User: What is the starting design, and how does it sit on its target?

Expert: The target is the cysteine desulfuration protein SufE from Arachidicoccus: MKIDNIQDKIIEEFAQFSDKVHRIPYFRKLIQIGNDLEPIPKEELDKEHEVKTSKSNIWIKARLMNNRVFFTAESDNSISKGLVGLLLRVFSGNSPRDIINTHLYFLNEINMYERLNQDWVDDLLAIIQKIKLLSTKLQVLEITRSDMADAV

The binder is a 68-residue minibinder: SSKRIARLQKKLVKLFEKFLDNGSLSEKDKKEYSRAKSELIKAAKKEGKEEEAESLIKSLKEVYKAFQ

Structure prediction before any mutation:
């Protein structure tokens, strides 16, 4: 599956850190991933797209095109940008059903939960929750739109 | 010597790992970090390993800033 292939590629990319005694190179990699996020224009940042988090401000927007969900995201924090960037590599361009049903096994395989303290783990889980919520909303809207088209 | 440089690098990393765990360092640990950093720069300069020491210090600053 496409999502699993991307998860496996991320596991391979982070394998270089598996035998490291400290977290500095790991977090530098995360920061680099976050630097690749394309910014969302300031006027497009609103409460509807905000993720409820404790460590930073995060916004995620989603659109559905041809049964594929495309995400954009913004944050005022480099670690949060990295976390979102990594998740968007996995999720963006996939169907709502595939996103909703995905088990994110790569997070455990790259030791993300062990390397972050609990506050950051809670924020990571909130980001995942928001992505799946947005995908669910888009799936419902698509079903509703298809039903209306069939009626015409 | 190379042994002293390695010990000072490990001390800086160990203190930084405490920061990552706790979100902060105690005043005692901040002072220990500053002293170890100064000693590392001095020892590395004496042995012609300044770039190695500065690379580590730069990496620690980058990650520290990212968690702010």
């Amino acid at each position: 599956m496409k999502i699993d292939n991307i998860q496996d590629k991320i596991i391979e990319e982070f394998a270089q850190f598996s035998d490291k005694v400290h977290r500095i190179p790991y977090f530098r990699k995360l920061i680099q991933i976050g630097n690749d996020l394309e910014p969302i224009p300031k006027e497009e940042l609103d409460k509807e797209h905000e993720v409820k988090t404790s460590k930073s401000n995060i916004w995620i927007k989603a659109r559905l095109m041809n049964n594929r969900v495309f995400f954009t995201a913004e944050s005022d924090n480099s670690i949060s940008k990295g976390l979102v960037g990594l998740l968007l590599r996995v999720f963006s361009g996939n169907s709502p059903r595939d996103i909703i049903n995905t088990h994110l096994y790569f997070l455990n395989e790259i030791n993300m939960y062990e390397r972050l303290n609990q506050d950051w783990v809670d924020d990571l889980l909130a980001i995942i929750q928001k992505i799946k919520l947005l995908s669910t909303k888009l799936q419902v809207l698509e079903i509703t739109r298809s039903d209306m088209a069939d009626a015409v | 010597s190379s042994k002293r440089i390695a010990r000072l690098q490990k001390k800086l990393v160990k203190l930084f790992e405490k920061f990552l765990d706790n979100g902060s360092l105690s005043e005692k640990d901040k002072k220990e970090y500053s002293r170890a950093k100064s000693e590392l720069i001095k020892a590395a300069k004496k042995e012609g390993k300044e770039e190695e020491a500065e690379s580590l210090i730069k990496s620690l600053k980058e990650v520290y800033k990212a968690f702010q």

Its first helix lies against target His22, Arg23, Ile24 and Phe27, while its third runs from Ile24 and Arg28 toward Asn77, Ile79 and Trp120. All structures and binding effects here come from computation, not measurement.

User: Binder Leu60 packs against target Ile24. What does Leu60 to Arg do?

Expert: It is predicted to bind much more weakly, with no reliable pose. A long, charged side chain probably suits this hydrophobic contact poorly.

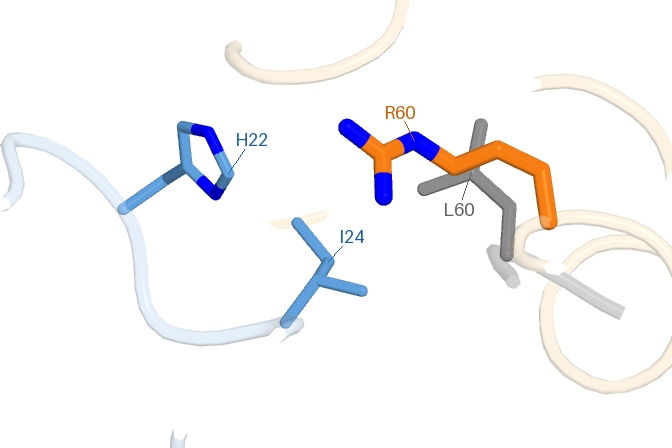
Leu60 to Arg, overlaid on the starting pose near His22 and Ile24, with the old side chain gray, the new orange and target residues blue. Here and below, any dashes link polar atoms that lie close in one sampled model; a bond that most other predictions lack is treated as absent in the text.

User: What about Ala66 to Val with Gln68 to Tyr?

Expert: Ala66 touches target Ile31 and Ile79, and its backbone hydrogen-bonds to Asn77, which Gln68 only grazes. The pair is computed to be strongly unfavorable, leaving the pose uncertain. Position 66 may lack room, though either substitution could be responsible.

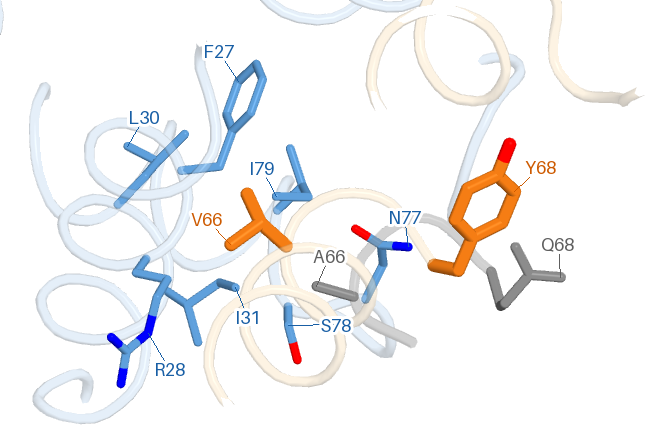
Ala66 to Val and Gln68 to Tyr, overlaid near Ile31, Asn77 and Ile79.

User: And Asp21 to Glu with Leu60 to Phe?

Expert: Asp21 forms a salt bridge with target Arg23, and Leu60 meets Ile24. This is a predicted loss, without a dependable pose. Both keep their chemical character but grow, so fit may be the problem.

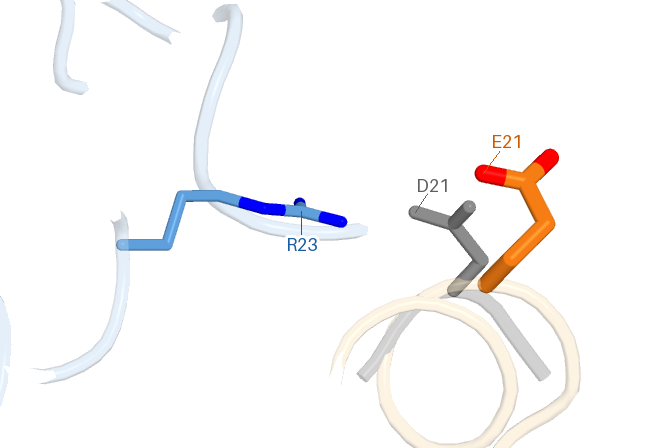
Asp21 to Glu beside Arg23.

User: How about Phe16 to Leu with Ser59 to Asp?

Expert: Phe16 rests on target Ile24, and Ser59 packs against and hydrogen-bonds to Arg28. The variant is predicted to bind more tightly and becomes the current lead. Leu16 keeps the Ile24 contact and Asp59 forms a salt bridge with Arg28, although Ala66 loses Ile31. Charge pairing is a plausible reason, but neither substitution is tested alone.

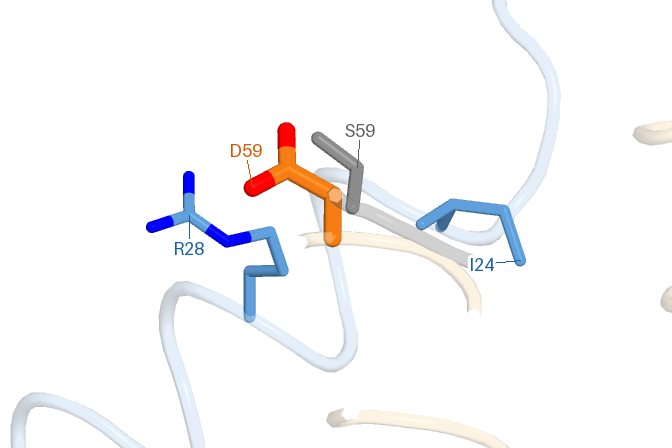
Ser59 to Asp with Ile24 and Arg28.

User: Binder Val13 touches target His22. What happens with Val13 to Tyr?

Expert: It gives a predicted gain and is carried forward. Tyr13 packs on Ile24 and hydrogen-bonds to Arg28, so a ring with a polar tip seems to serve both. Binder Glu17 adds packing and a hydrogen bond with Ile24, while Leu60 and Val63 ease away from that residue.

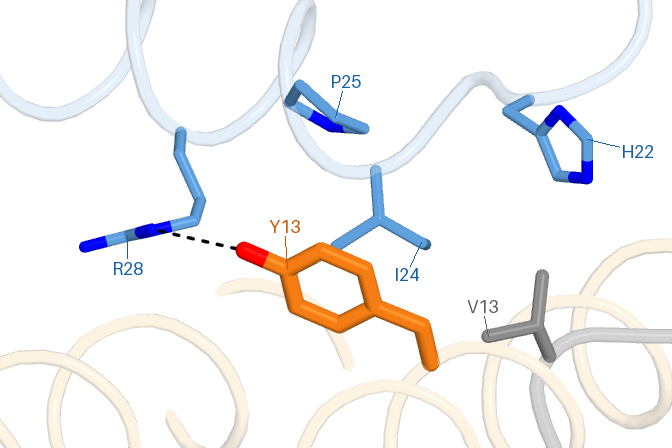
Val13 to Tyr among His22, Ile24, Pro25 and Arg28.

User: What of Glu17 to Pro with Leu60 to Phe?

Expert: Glu17 packs along target residues 22 to 24, hydrogen-bonds to the backbone of Arg23 and Ile24, and pairs with Arg23's charge. Leu60 now only brushes Ile24 and Arg28. The predicted loss is large, and no clear pose emerges. Proline cannot supply those polar contacts and may distort the helix, though Phe60 could contribute.

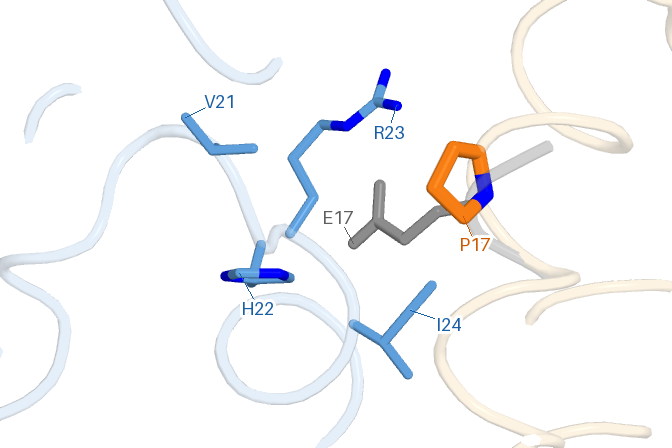
Glu17 to Pro, overlaid near His22, Arg23 and Ile24.

User: And Leu20 to Gln with Leu60 to Ile?

Expert: Leu20 lies against target Arg23, Ile24 and Phe27, while Leu60 is marginal to the interface. Together they are computed to be highly unfavorable, with no settled pose. A polar amide may suit that greasy patch badly, but its effect cannot be separated from Ile60's.

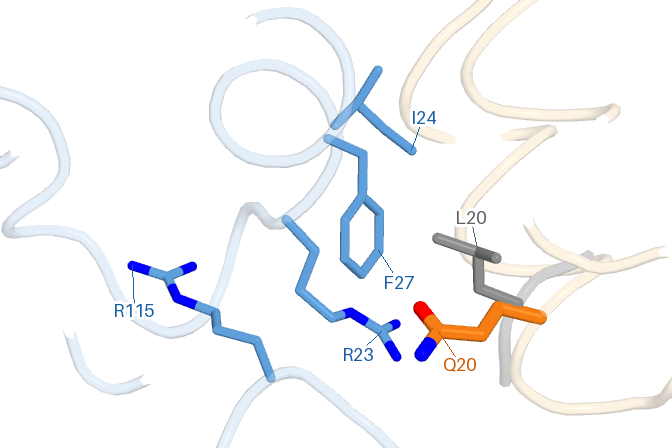
Leu20 to Gln, overlaid near Arg23, Ile24 and Phe27.

User: What do Leu60 to Lys and Glu62 to Arg do?

Expert: Leu60 skims target Ile24 and Arg28, and Glu62 packs on Ile31 and hydrogen-bonds to Ser78. This variant is predicted to bind far more weakly and has no trustworthy pose. Added positive charge near Arg28 is a possible cause.

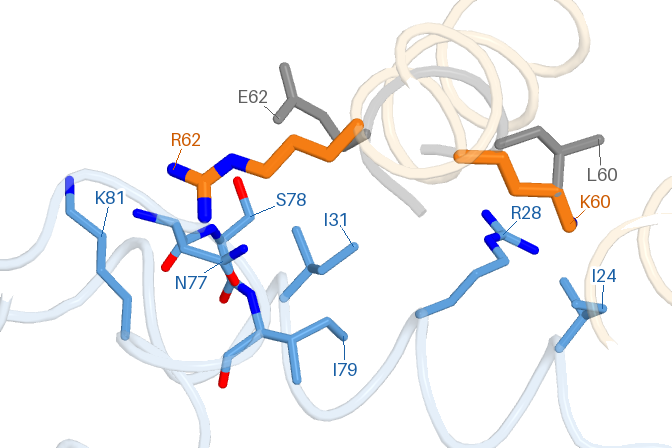
Glu62 to Arg and Leu60 to Lys, overlaid near Ile24, Arg28, Ile31 and Ser78.

User: How about Leu56 to Tyr with Val63 to Leu?

Expert: Leu56 touches target Arg28, and Val63 touches Phe27 and Ile31. The result is a large predicted loss against the current lead. Tyr56 still meets Arg28 and Leu63 adds Ile24, but Tyr13 loses its hydrogen bond to Arg28, and Glu17 loses its His22 contact and its bond to Arg23's backbone. The added bulk may shift the first helix.

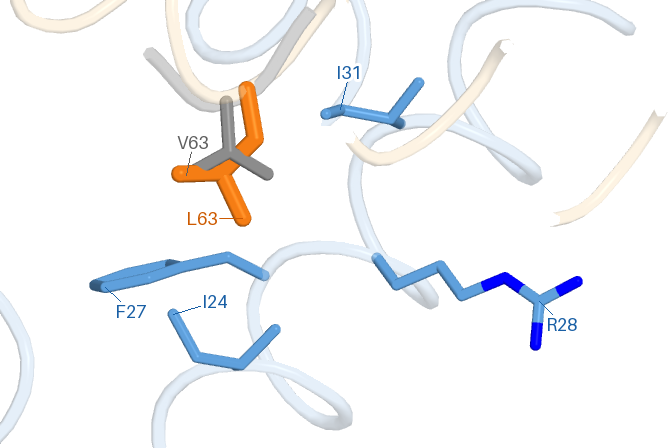
Val63 to Leu among Ile24, Phe27, Arg28 and Ile31.

User: And Leu20 to Lys with Phe67 to Met?

Expert: Leu20 covers target Arg23, Ile24 and Phe27, and Phe67 nestles against Phe27, Ile79 and Trp120. The pair is computed to be very unfavorable, and its placement is unresolved. Putting a charge beside Arg23 and removing an aromatic ring could each weaken the packing around Phe27.

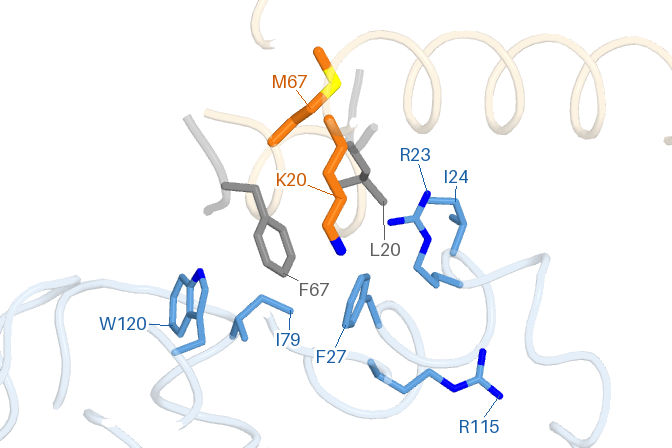
Phe67 to Met and Leu20 to Lys, overlaid near Arg23, Phe27, Ile79 and Trp120.

User: Leu56 packs on target Arg28. What about Leu56 to Phe alone?

Expert: That is predicted to bind more weakly. Phe56 still packs on Arg28, so the contacts do not explain it. Together with the Tyr56 variant, it suggests that rings fit poorly here.

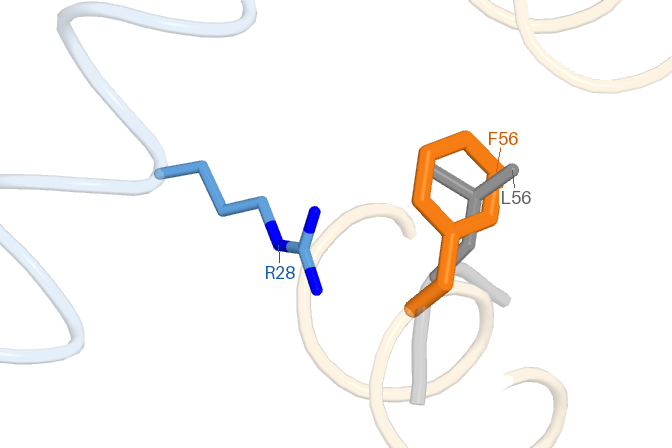
Leu56 to Phe beside Arg28.

User: What happens with Tyr13 to Asp and Ala66 to Gln?

Expert: Tyr13 engages target Ile24 and Arg28, while Ala66 meets Asn77 and Ile79. A large loss is predicted, with no convincing pose. Aspartate gives up the ring's reach and glutamine may crowd position 66, so either could matter.

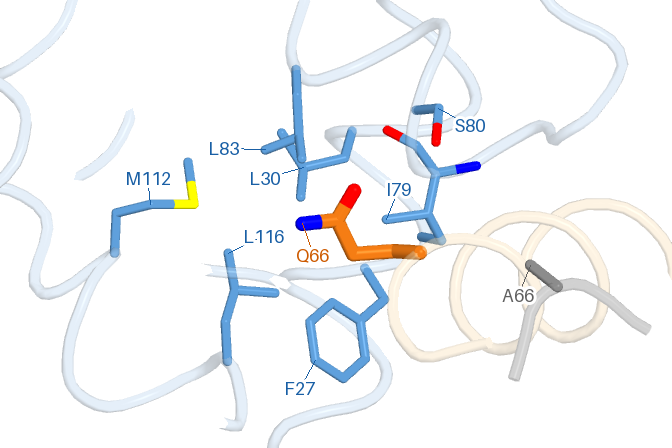
Ala66 to Gln, overlaid near Phe27, Leu30 and Ile79.

User: And Ala44 to Gly with Val63 to Leu?

Expert: Ala44, in the second helix, has no lasting target contact, and Val63 sits on target Phe27 and Ile31. This pair is computed to be favorable and becomes the current lead. Gly44 stays out of contact, while Leu63 also reaches Ile24. Fuller hydrophobic packing is the likely reason, though Gly44 may contribute. It also points toward Tyr56 in the earlier predicted loss with Leu63.

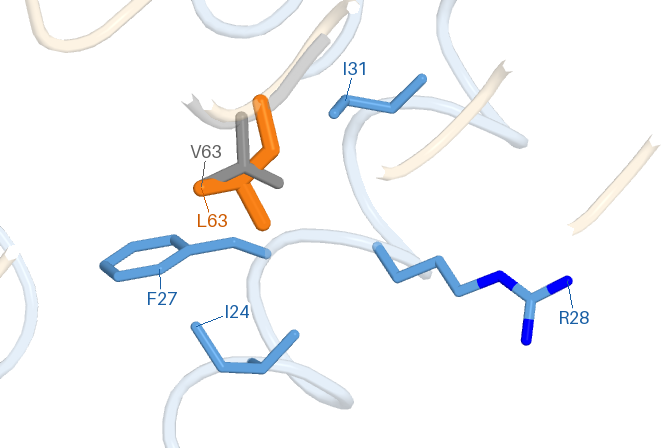
Val63 to Leu with Ile24, Phe27 and Ile31.

User: What about Glu17 to Asn with Phe19 to Gln?

Expert: Glu17 holds target Arg23 and Ile24 through packing, hydrogen bonds and the Arg23 salt bridge. Phe19 makes no consistent target contact. The variant is predicted to bind much more weakly. Asn17 keeps a hydrogen bond to Arg23 and touches Ile24, but the salt bridge and the bonds to the target backbone go, which may explain it. Binder Leu20 and Leu63 also lose Ile24.

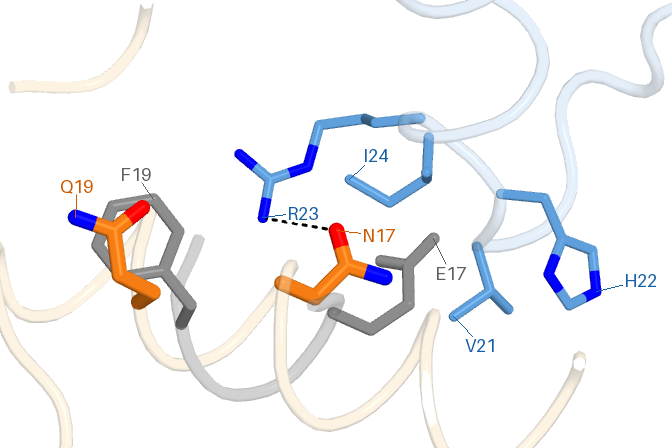
Glu17 to Asn and Phe19 to Gln, with Arg23 and Ile24.

User: And Glu17 to Asn alone, starting from those same contacts?

Expert: It too is a large predicted loss, so this substitution suffices. Asn17 retains just a hydrogen bond to Arg23, and Leu20 again loses Ile24. The site appears to need glutamate's length, its charge or both.

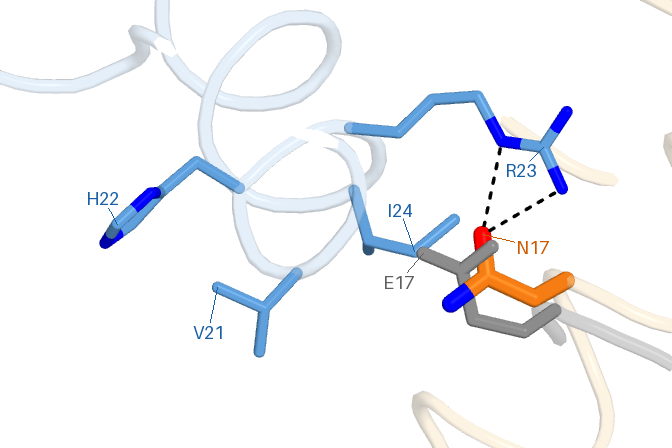
Glu17 to Asn near His22, Arg23 and Ile24.

User: What do Gln9 to Glu and Leu63 to Val do?

Expert: Gln9 grazes target Arg28, and Leu63 spans Ile24, Phe27 and Ile31. The combination is computed to be unfavorable. Glu9 finds no stable contact and Val63 no longer reaches Ile24. That supports leucine at 63, without isolating its effect.

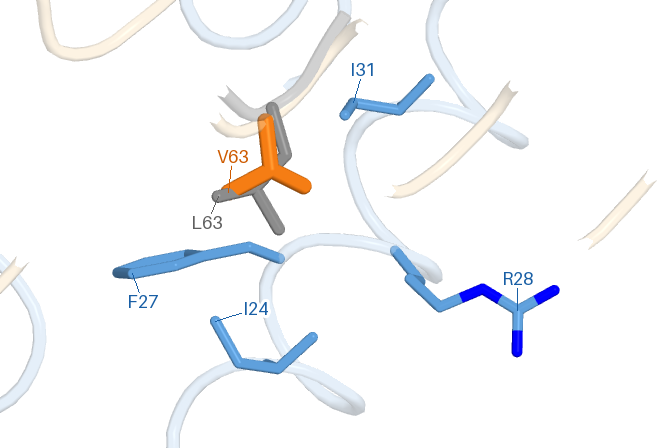
Leu63 to Val among Ile24, Phe27 and Ile31.

User: Which design comes out best, and what does this target want?

Expert: The best carries Val13 to Tyr, Phe16 to Leu, Ala44 to Gly, Ser59 to Asp and Val63 to Leu. It has a confidently modelled interface and is predicted to bind far more tightly than the start: SSKRIARLQKKLYKLLEKFLDNGSLSEKDKKEYSRAKSELIKAGKKEGKEEEAESLIKDLKELYKAFQ

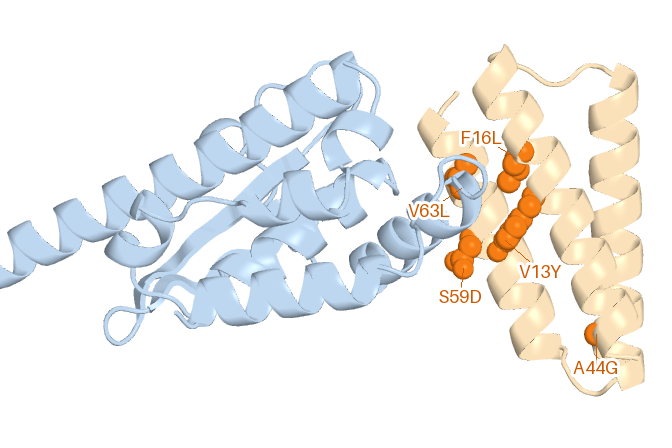
The final complex, with the target pale blue, the binder pale orange and side chains that differ from the start as orange spheres.

The predictions favor a hydrophobic center flanked by acidic side chains. Binder leucines at 16, 20 and 63 cover target Ile24, Phe27 and Ile31 between them, and aromatic Phe67 meets Phe27, Ile79 and Trp120. Glu17 and Asp21 pair with target Arg23, with Glu17 also holding the target backbone. Asp59 and Tyr13 engage target Arg28, and Glu62 bonds to Ser78. Single substitutions give the clearest support to Tyr13, Glu17, Leu56 and Leu60.

The predictions argue against shortening and neutralizing Glu17, placing a ring at 56 or putting arginine at 60. Less certainly, since the evidence comes from paired substitutions, they disfavor other replacements of Leu60, polar side chains at 20, positive charge at 62, larger residues at 66 and losing the ring at 67.